Researcher: The target is a DUF4348 domain-containing protein, with this sequence: MKIILPIFILIIFSNCQDQKIENNFNPQENQVLTVEEDFNAFFEKFKKDSVFQKQRVVFPLKVRIFNTDNLKTEENSLEEKNYEFLKIDENEVSIEKKISKDSVKIILKGKDNGIYIETQFLKDNGIWKLESYNDQST

The starting minibinder is: DIEYFLKDVVGVDENGDLDEAVENAREFVSLLRKKLKKVFPDSEALFHFIDNLERVFERFGKQSISAEEYYELLRKAPFLNGKLQKVIEFILNQ

Backbone model:
């Protein structure tokens, strides 16, 4: 049972982080300890780092796609296993931001193409996450 | 068929007058906006699509020295493809 005590790390280890909390007022996690994340810094990393991007998506991801064959918007949910990296090529699109209190809508507009994609980000517990994806491209 | 679209739907005639062709394109965009406003008034994406179409018509009109050149620039423009024509037909038929 070294384990018990041990885990080498010993839990203490885990505990050596005892300080972790002094803001224990809030239950969950209170990851309140976490700093409020700046959206612009978040978004720059989100655009470039595929592992980070996927970690910051709310699954199932709400997805809306305009179907140009019948001109109707279809709604679906995307599971993590089916998520593909969202590439943003700023040579092909311009980026518009619509900022609210705890939400940011990023609109990708094609410069000479029919791309029109809205992504909705929400801040939850100080951390930005992608909550919905709306592809209205033509 | 891009040739039918440009000549008969938009009114860009390679054998005509450049100023008239450019004006016909402007009137066509105006018609599209009016119809879109009735059918999908809240679709920012479709209005963005029409804004792009207008931008292409205006940019090439400024580069052209003849209606023939204007027509050829539009005919070769990748943006004016079969999907675009399908969306435009849908809007016009509403």
């Amino acid at each position: 049972m070294k384990i018990i005590l041990p885990i080498f790390i010993l839990i203490i280890f885990s505990n050596c982080q005892d300080q972790k909390i002094e803001n224990n007022f809030n239950p969950q996690e209170n990851q309140v300890l976490t700093v409020e994340e700046d959206f612009n810094a978040f978004f720059e990393k989100f655009k470039k780092d595929s592992v980070f991007q996927k970690q910051r998506v709310v699954f199932p991801l709400k997805v809306r796609i305009f179907n140009t064959d019948n001109l109707k918007t279809e709604e679906n949910s995307l599971e993590e296993k089916n998520y593909e990296f969202l590439k943003i090529d700023e040579n092909e699109v311009s980026i518009e931001k619509k900022i609210s209190k705890d939400s940011v809508k990023i609109i990708l507009k094609g410069k000479d193409n029919g791309i029109y994609i809205e992504t909705q980000f929400l801040k939850d517990n100080g951390i930005w996450k992608l909550e919905s994806y709306n592809d209205q491209s033509t | 068929d891009i040739e039918y679209f440009l000549k008969d739907v938009v009114g860009v005639d390679e054998n005509g007058d450049l100023d008239e062709a450019v004006e016909n394109a402007r009137e066509f965009v105006s018609l599209l906006r009016k119809k879109l406003k009735k059918v999908f008034p809240d679709s920012e994406a479709l209005f963005h699509f029409i804004d792009n179409l207008e931008r292409v018509f205006e940019r090439f009109g400024k580069q052209s020295i003849s209606a023939e050149e204007y027509y050829e620039l539009l005919r070769k423009a990748p943006f004016l493809n079969g999907k675009l024509q399908k969306v435009i037909e849908f809007i016009l038929n509403q």

Modeller: All structures and outcomes here are computed, and none is measured.

Researcher: Is there any binding penalty from Phe49Gln in the binder?

Modeller: None; the prediction is a large bonus. In helix 3, Phe49 only grazes target Thr138, whereas glutamine rests against target Gly114 and hydrogen-bonds to its backbone. An amide probably suits this loop because it offers a polar partner that a phenyl ring cannot. Binder Asn52 loses its bond to target Asn113, but Gln49 joins the parent sequence, the best design so far.

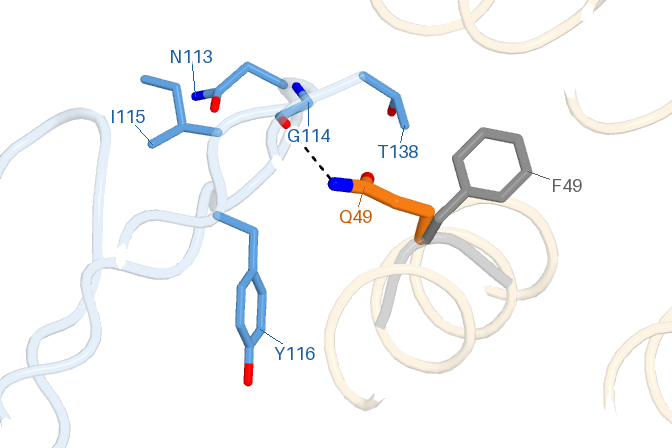
Phe49Gln, with the old side chain gray, the new one orange, and target residues including Gly114 and Thr138 blue. Throughout, dashed lines are the polar contacts of just the one model drawn; some don't hold up in repeat predictions, and the text doesn't count them.

Researcher: Do His48Phe and Phe90Tyr together loosen the binder's hold?

Modeller: No, the modelled hold becomes firmer. In helix 3, residue 48 stays against target Lys109 and Tyr116 and trades a backbone hydrogen bond to Gly110 for packing there. In helix 5, either ring at 90 lies on target Leu71. Both changes are kept, and their contributions cannot be separated.

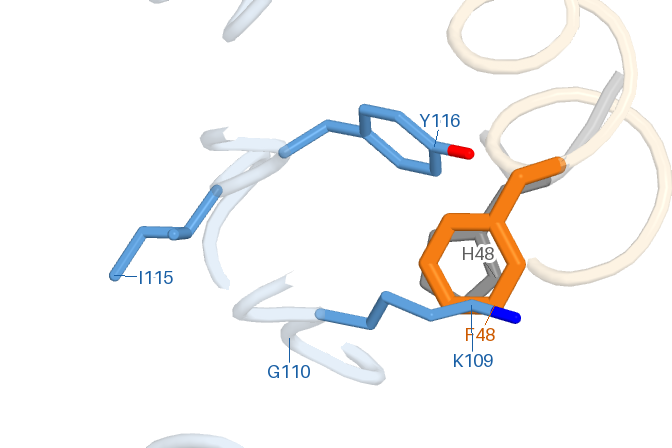
His48Phe beside target Lys109, Gly110 and Tyr116.

Researcher: How does Glu44Ile fare against the parent sequence?

Modeller: It is predicted to fare worse. Glu44, in helix 3, forms a salt bridge with target Lys98, despite the like charge of target Glu118 nearby. Isoleucine gives up that pairing and hardly reaches target Tyr116. A hydrocarbon seems ill suited to this charged patch, so Glu44 stays.

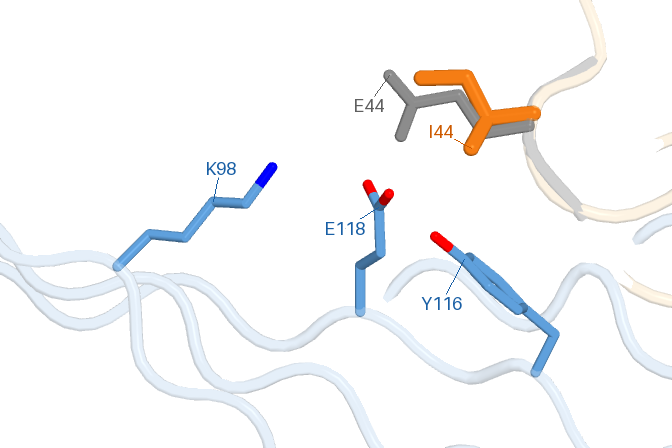
Glu44Ile with target Lys98, Tyr116 and Glu118.

Researcher: Is Asn52Ser tolerated without loss of affinity?

Modeller: Yes, predicted affinity is about unchanged. Asn52, in helix 3, hydrogen-bonds to the backbone of target Gly110 and Lys111, while the shorter serine makes no lasting contact. New contacts may compensate, including a salt bridge from binder Arg59 to target Asp112. The parent sequence keeps Asn52.

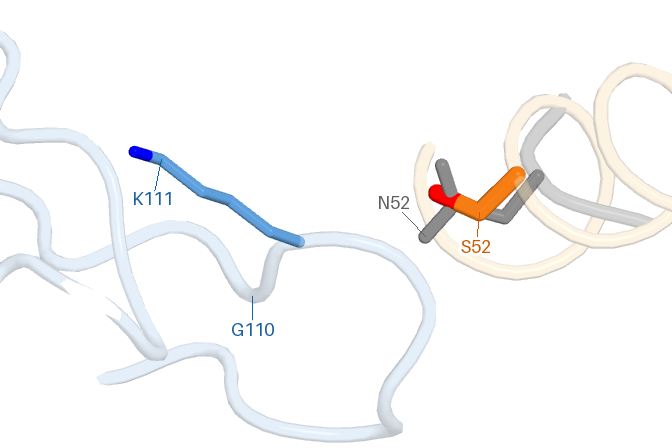
Asn52Ser beside target Gly110 and Lys111.

Researcher: Any penalty from Gln49Phe with Tyr90Phe?

Modeller: Yes, a large predicted penalty, so neither is kept. Phe49 touches target Gly114, Tyr116, Ser137 and Thr138 but cannot make glutamine's backbone hydrogen bond. Residue 90 stays on target Leu71. The first step, which changes 49 alone, points to losing glutamine as the likely main cost, though 90 may contribute.

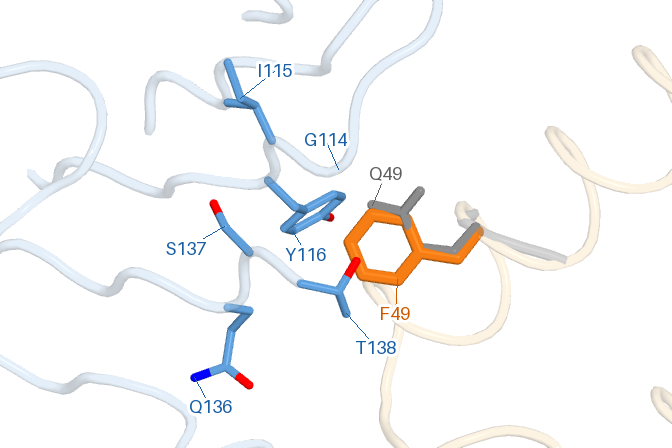
Gln49Phe among target Gly114, Tyr116, Ser137 and Thr138.

Researcher: Does Phe40Asp weaken the hold on the target?

Modeller: No, the computed hold is much the same. Phe40, in a binder loop, only brushes target Leu71, and aspartate finds no stable partner, so there is apparently little to lose. Phe40 stays.

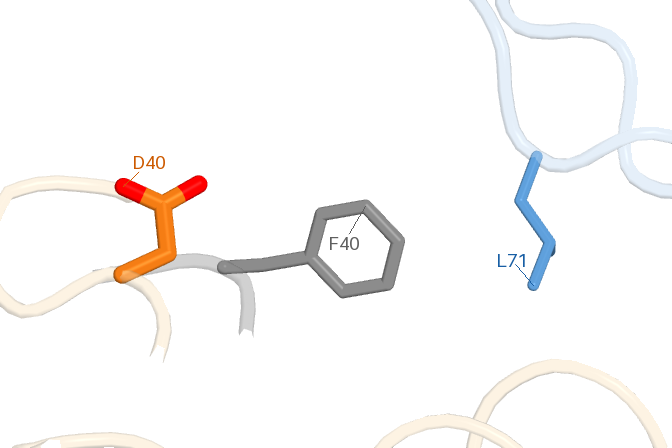
Phe40Asp near target Leu71.

Researcher: How does Tyr90Lys compare with the parent sequence?

Modeller: It fares better in the prediction. Tyrosine lies on target Leu71; lysine keeps that contact, adds packing against target Asp69 and hydrogen-bonds to the backbone of Thr68. Its flexible chain and charged tip plausibly suit this acidic loop. Binder Phe40 and Leu46 also settle onto target Leu71 and Phe66, respectively. Lys90 is carried forward.

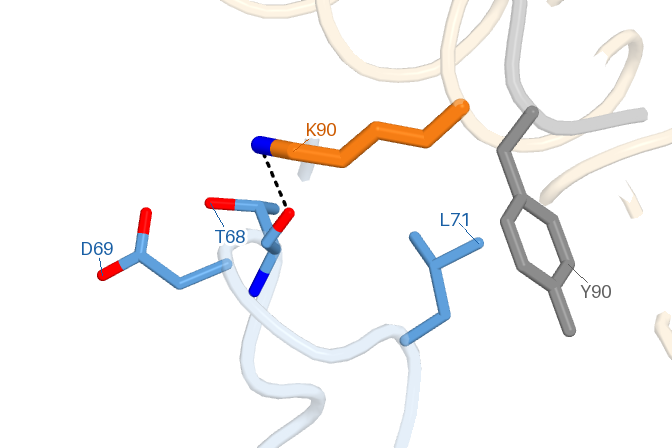
Tyr90Lys with target Thr68, Asp69 and Leu71.

Researcher: Can the binder take Ala45Glu without losing affinity?

Modeller: No, predicted affinity falls sharply. Ala45, in helix 3, sits against target Tyr116 and Gln136. Glutamate keeps those contacts but brings its negative charge near target Glu118, and binder Asn52 and Lys90 each lose a hydrogen bond. Repulsion, extra bulk or both may be responsible. Ala45 stays.

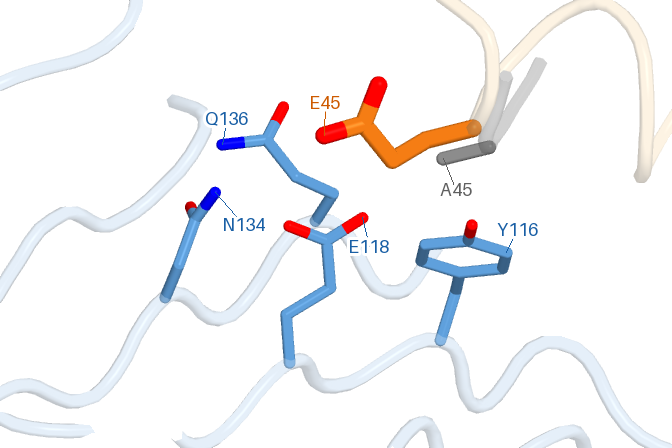
Ala45Glu beside target Tyr116, Glu118 and Gln136.

Researcher: Is there a binding cost to Lys38Arg with Asn52Ser?

Modeller: None is predicted, and no bonus either. Residue 38, in helix 2, has no persistent target contact in either form. Ser52 again gives up the backbone hydrogen bonds, while binder Val56 and Arg59 engage target Asp112, perhaps making up the difference. Neither change is kept.

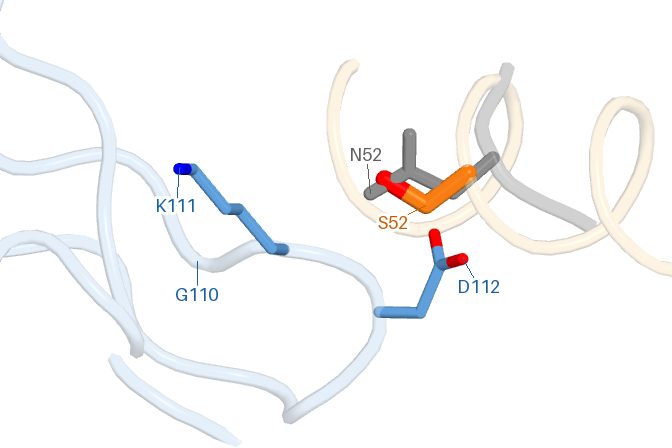
Asn52Ser with target Gly110, Lys111 and Asp112.

Researcher: Does Lys83Arg reduce the binder's grip?

Modeller: No, the expected grip is essentially unaffected. Both long, positive side chains reach from helix 5 to target Thr138, and they seem interchangeable there. Lys83 stays.

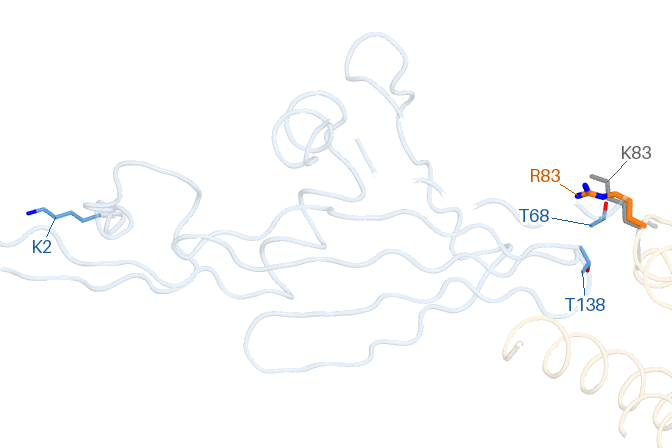
Lys83Arg near target Thr68 and Thr138.

Researcher: How does Val87Asp fare?

Modeller: Far worse than the parent sequence, by prediction. Val87, in helix 5, nestles against target Thr68 and Thr138. Aspartate meets target Leu71 instead, and the binder shifts on the target. Placing a charge where a small hydrophobic group fits is probably costly, so Val87 stays.

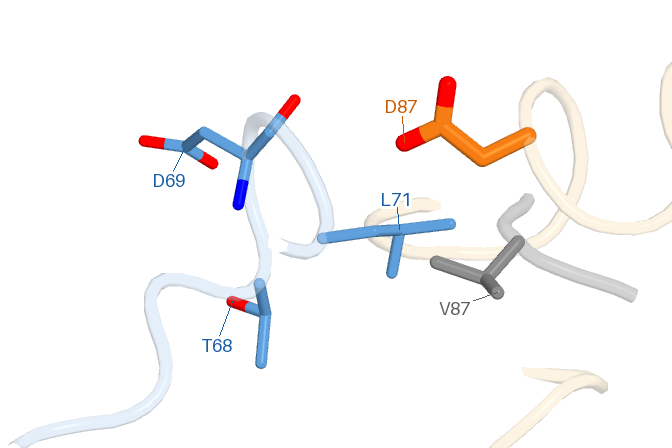
Val87Asp near target Thr68, Asp69 and Leu71, with the old binder laid onto the new pose.

Researcher: Are Glu44Ala and Ala45Tyr tolerated together?

Modeller: No, much of the predicted affinity is lost. Ala44 cannot pair with target Lys98. Tyr45 adds target Phe66 to the existing contacts, but binder Asn52 and Lys90 each lose a hydrogen bond. The missing acid or the bulky ring could be at fault; this step cannot distinguish them. Both changes are dropped.

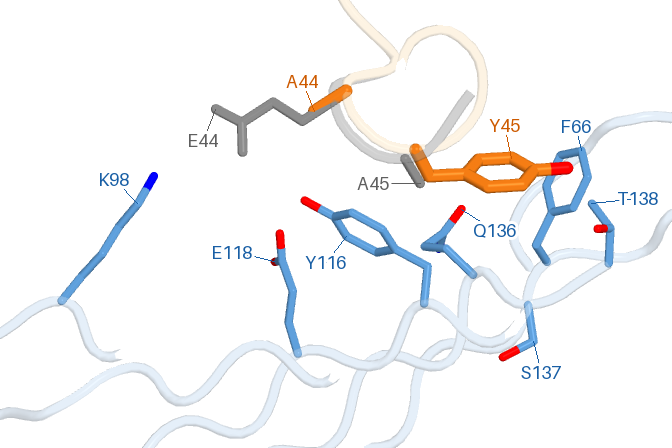
Glu44Ala and Ala45Tyr with target Phe66, Lys98, Tyr116 and Gln136.

Researcher: Any binding penalty from Leu46Asn?

Modeller: Yes, a heavy one is predicted. Leu46, in helix 3, leans on target Phe66, while asparagine makes no sustained contact. That aromatic ring likely favors a nonpolar neighbor over an amide. Leu46 stays.

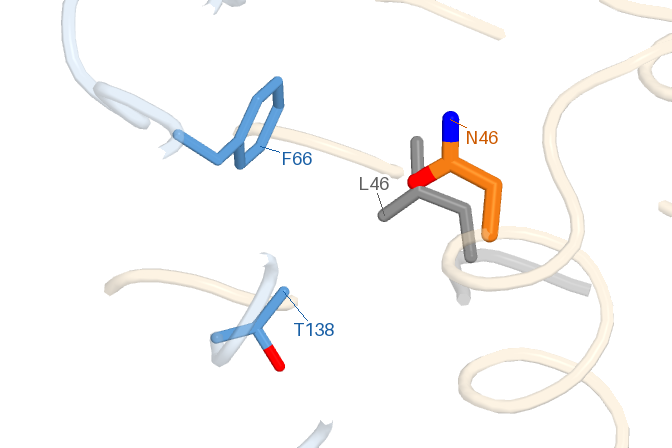
Leu46Asn beside target Phe66 and Thr138.

Researcher: Does Val87Phe loosen the hold?

Modeller: Yes, the modelled hold is greatly reduced. The ring keeps target Thr68 and reaches Phe66 and Leu71, but leaves Thr138, and binder Lys90 loses its hydrogen bond. Taken with the aspartate result, this suggests a site that prefers something both compact and nonpolar. Val87 is retained.

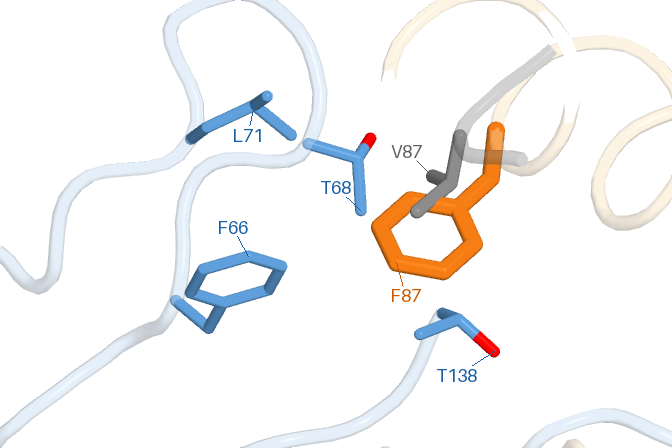
Val87Phe among target Phe66, Thr68, Leu71 and Thr138.

Researcher: How does Glu44Asp compare with the parent sequence?

Modeller: It is predicted to fare about equally. The shorter acid loses the salt bridge to target Lys98 and remains near target Glu118. That bridge therefore seems dispensable, and acidic or polar character may matter more. Glu44 stays.

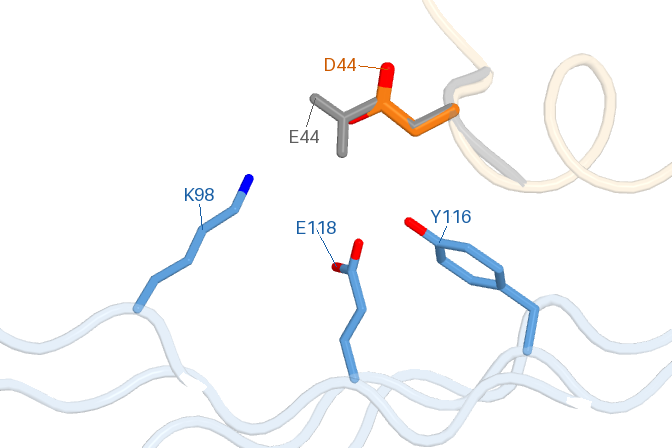
Glu44Asp with target Lys98, Tyr116 and Glu118.

Researcher: Is Glu44Ile tolerated in the current parent sequence?

Modeller: No, computed affinity drops steeply. Isoleucine now lies against target Tyr116, but binder Ala45 loses its contact with that ring, and the salt bridge goes. Since aspartate is tolerated, the likelier problem is a branched hydrophobic group in a polar setting. The change is discarded.

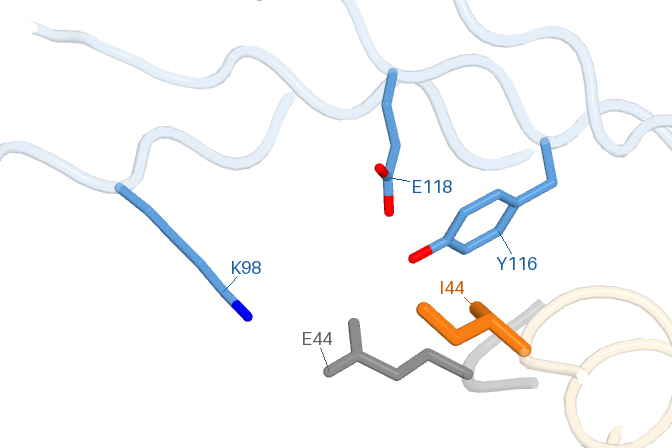
Glu44Ile beside target Lys98, Tyr116 and Glu118.

Researcher: Any penalty from Ala45Phe with Lys90Leu?

Modeller: Yes, the predicted penalty is large. Phe45 adds contact with target Phe66. Leu90 still touches target Asp69 and Leu71 but cannot hydrogen-bond to Thr68. Crowding at 45 would fit the other replacements there, although losing lysine's charged tip may also matter. Neither change is kept.

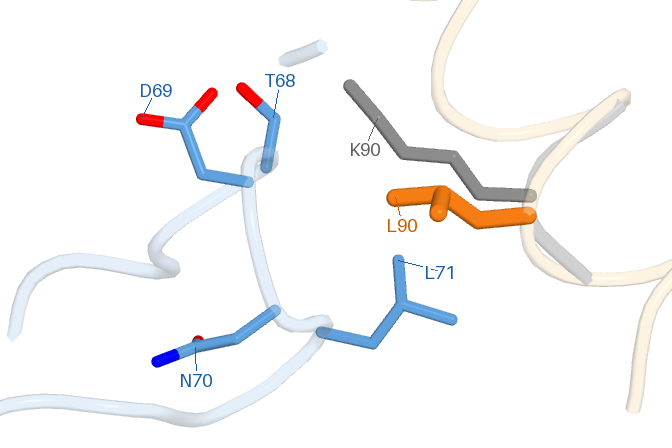
Lys90Leu with target Thr68, Asp69 and Leu71.

Researcher: Which design is best overall?

Modeller: The one carrying His48Phe, Phe49Gln and Phe90Lys, which is predicted to bind far better than the start: DIEYFLKDVVGVDENGDLDEAVENAREFVSLLRKKLKKVFPDSEALFFQIDNLERVFERFGKQSISAEEYYELLRKAPFLNGKLQKVIEKILNQ

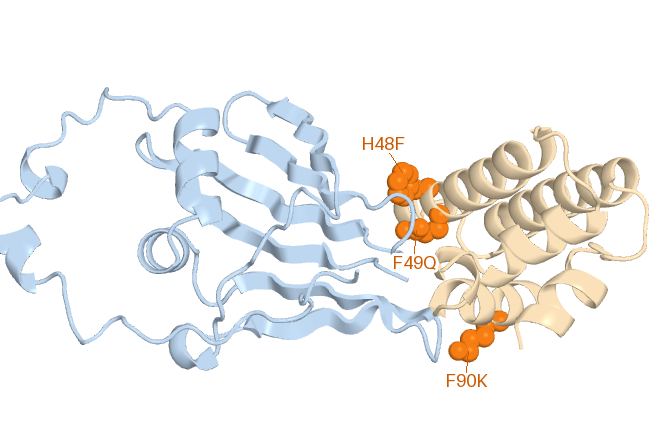
The final complex, with the target pale blue, the binder pale orange and side chains that differ from the start as orange spheres.

Researcher: What does this target want from a binder?

Modeller: The predictions favor an interface carried by binder helices 3 and 5, with polar side chains reaching the backbone of target loops: glutamine at 49 for Gly114 and lysine at 90 for Thr68. Around these they favor closely fitting nonpolar residues: alanine at 45 against target Tyr116 and Gln136, leucine at 46 on Phe66, and valine at 87 against Thr68 and Thr138. Binder position 44 does well with either acid. Phenylalanine at 48 fits against target Lys109 and Tyr116, though its benefit is never isolated.

The changes tried at binder positions 38, 40, 52 and 83 make little difference. The predictions argue against isoleucine at 44, glutamate and probably large rings at 45, asparagine at 46, phenylalanine at 49, and an acid or a bulky ring at 87. Larger side chains often touch more of this target while the design fares worse, so fit and chemistry appear to count for more than added contact.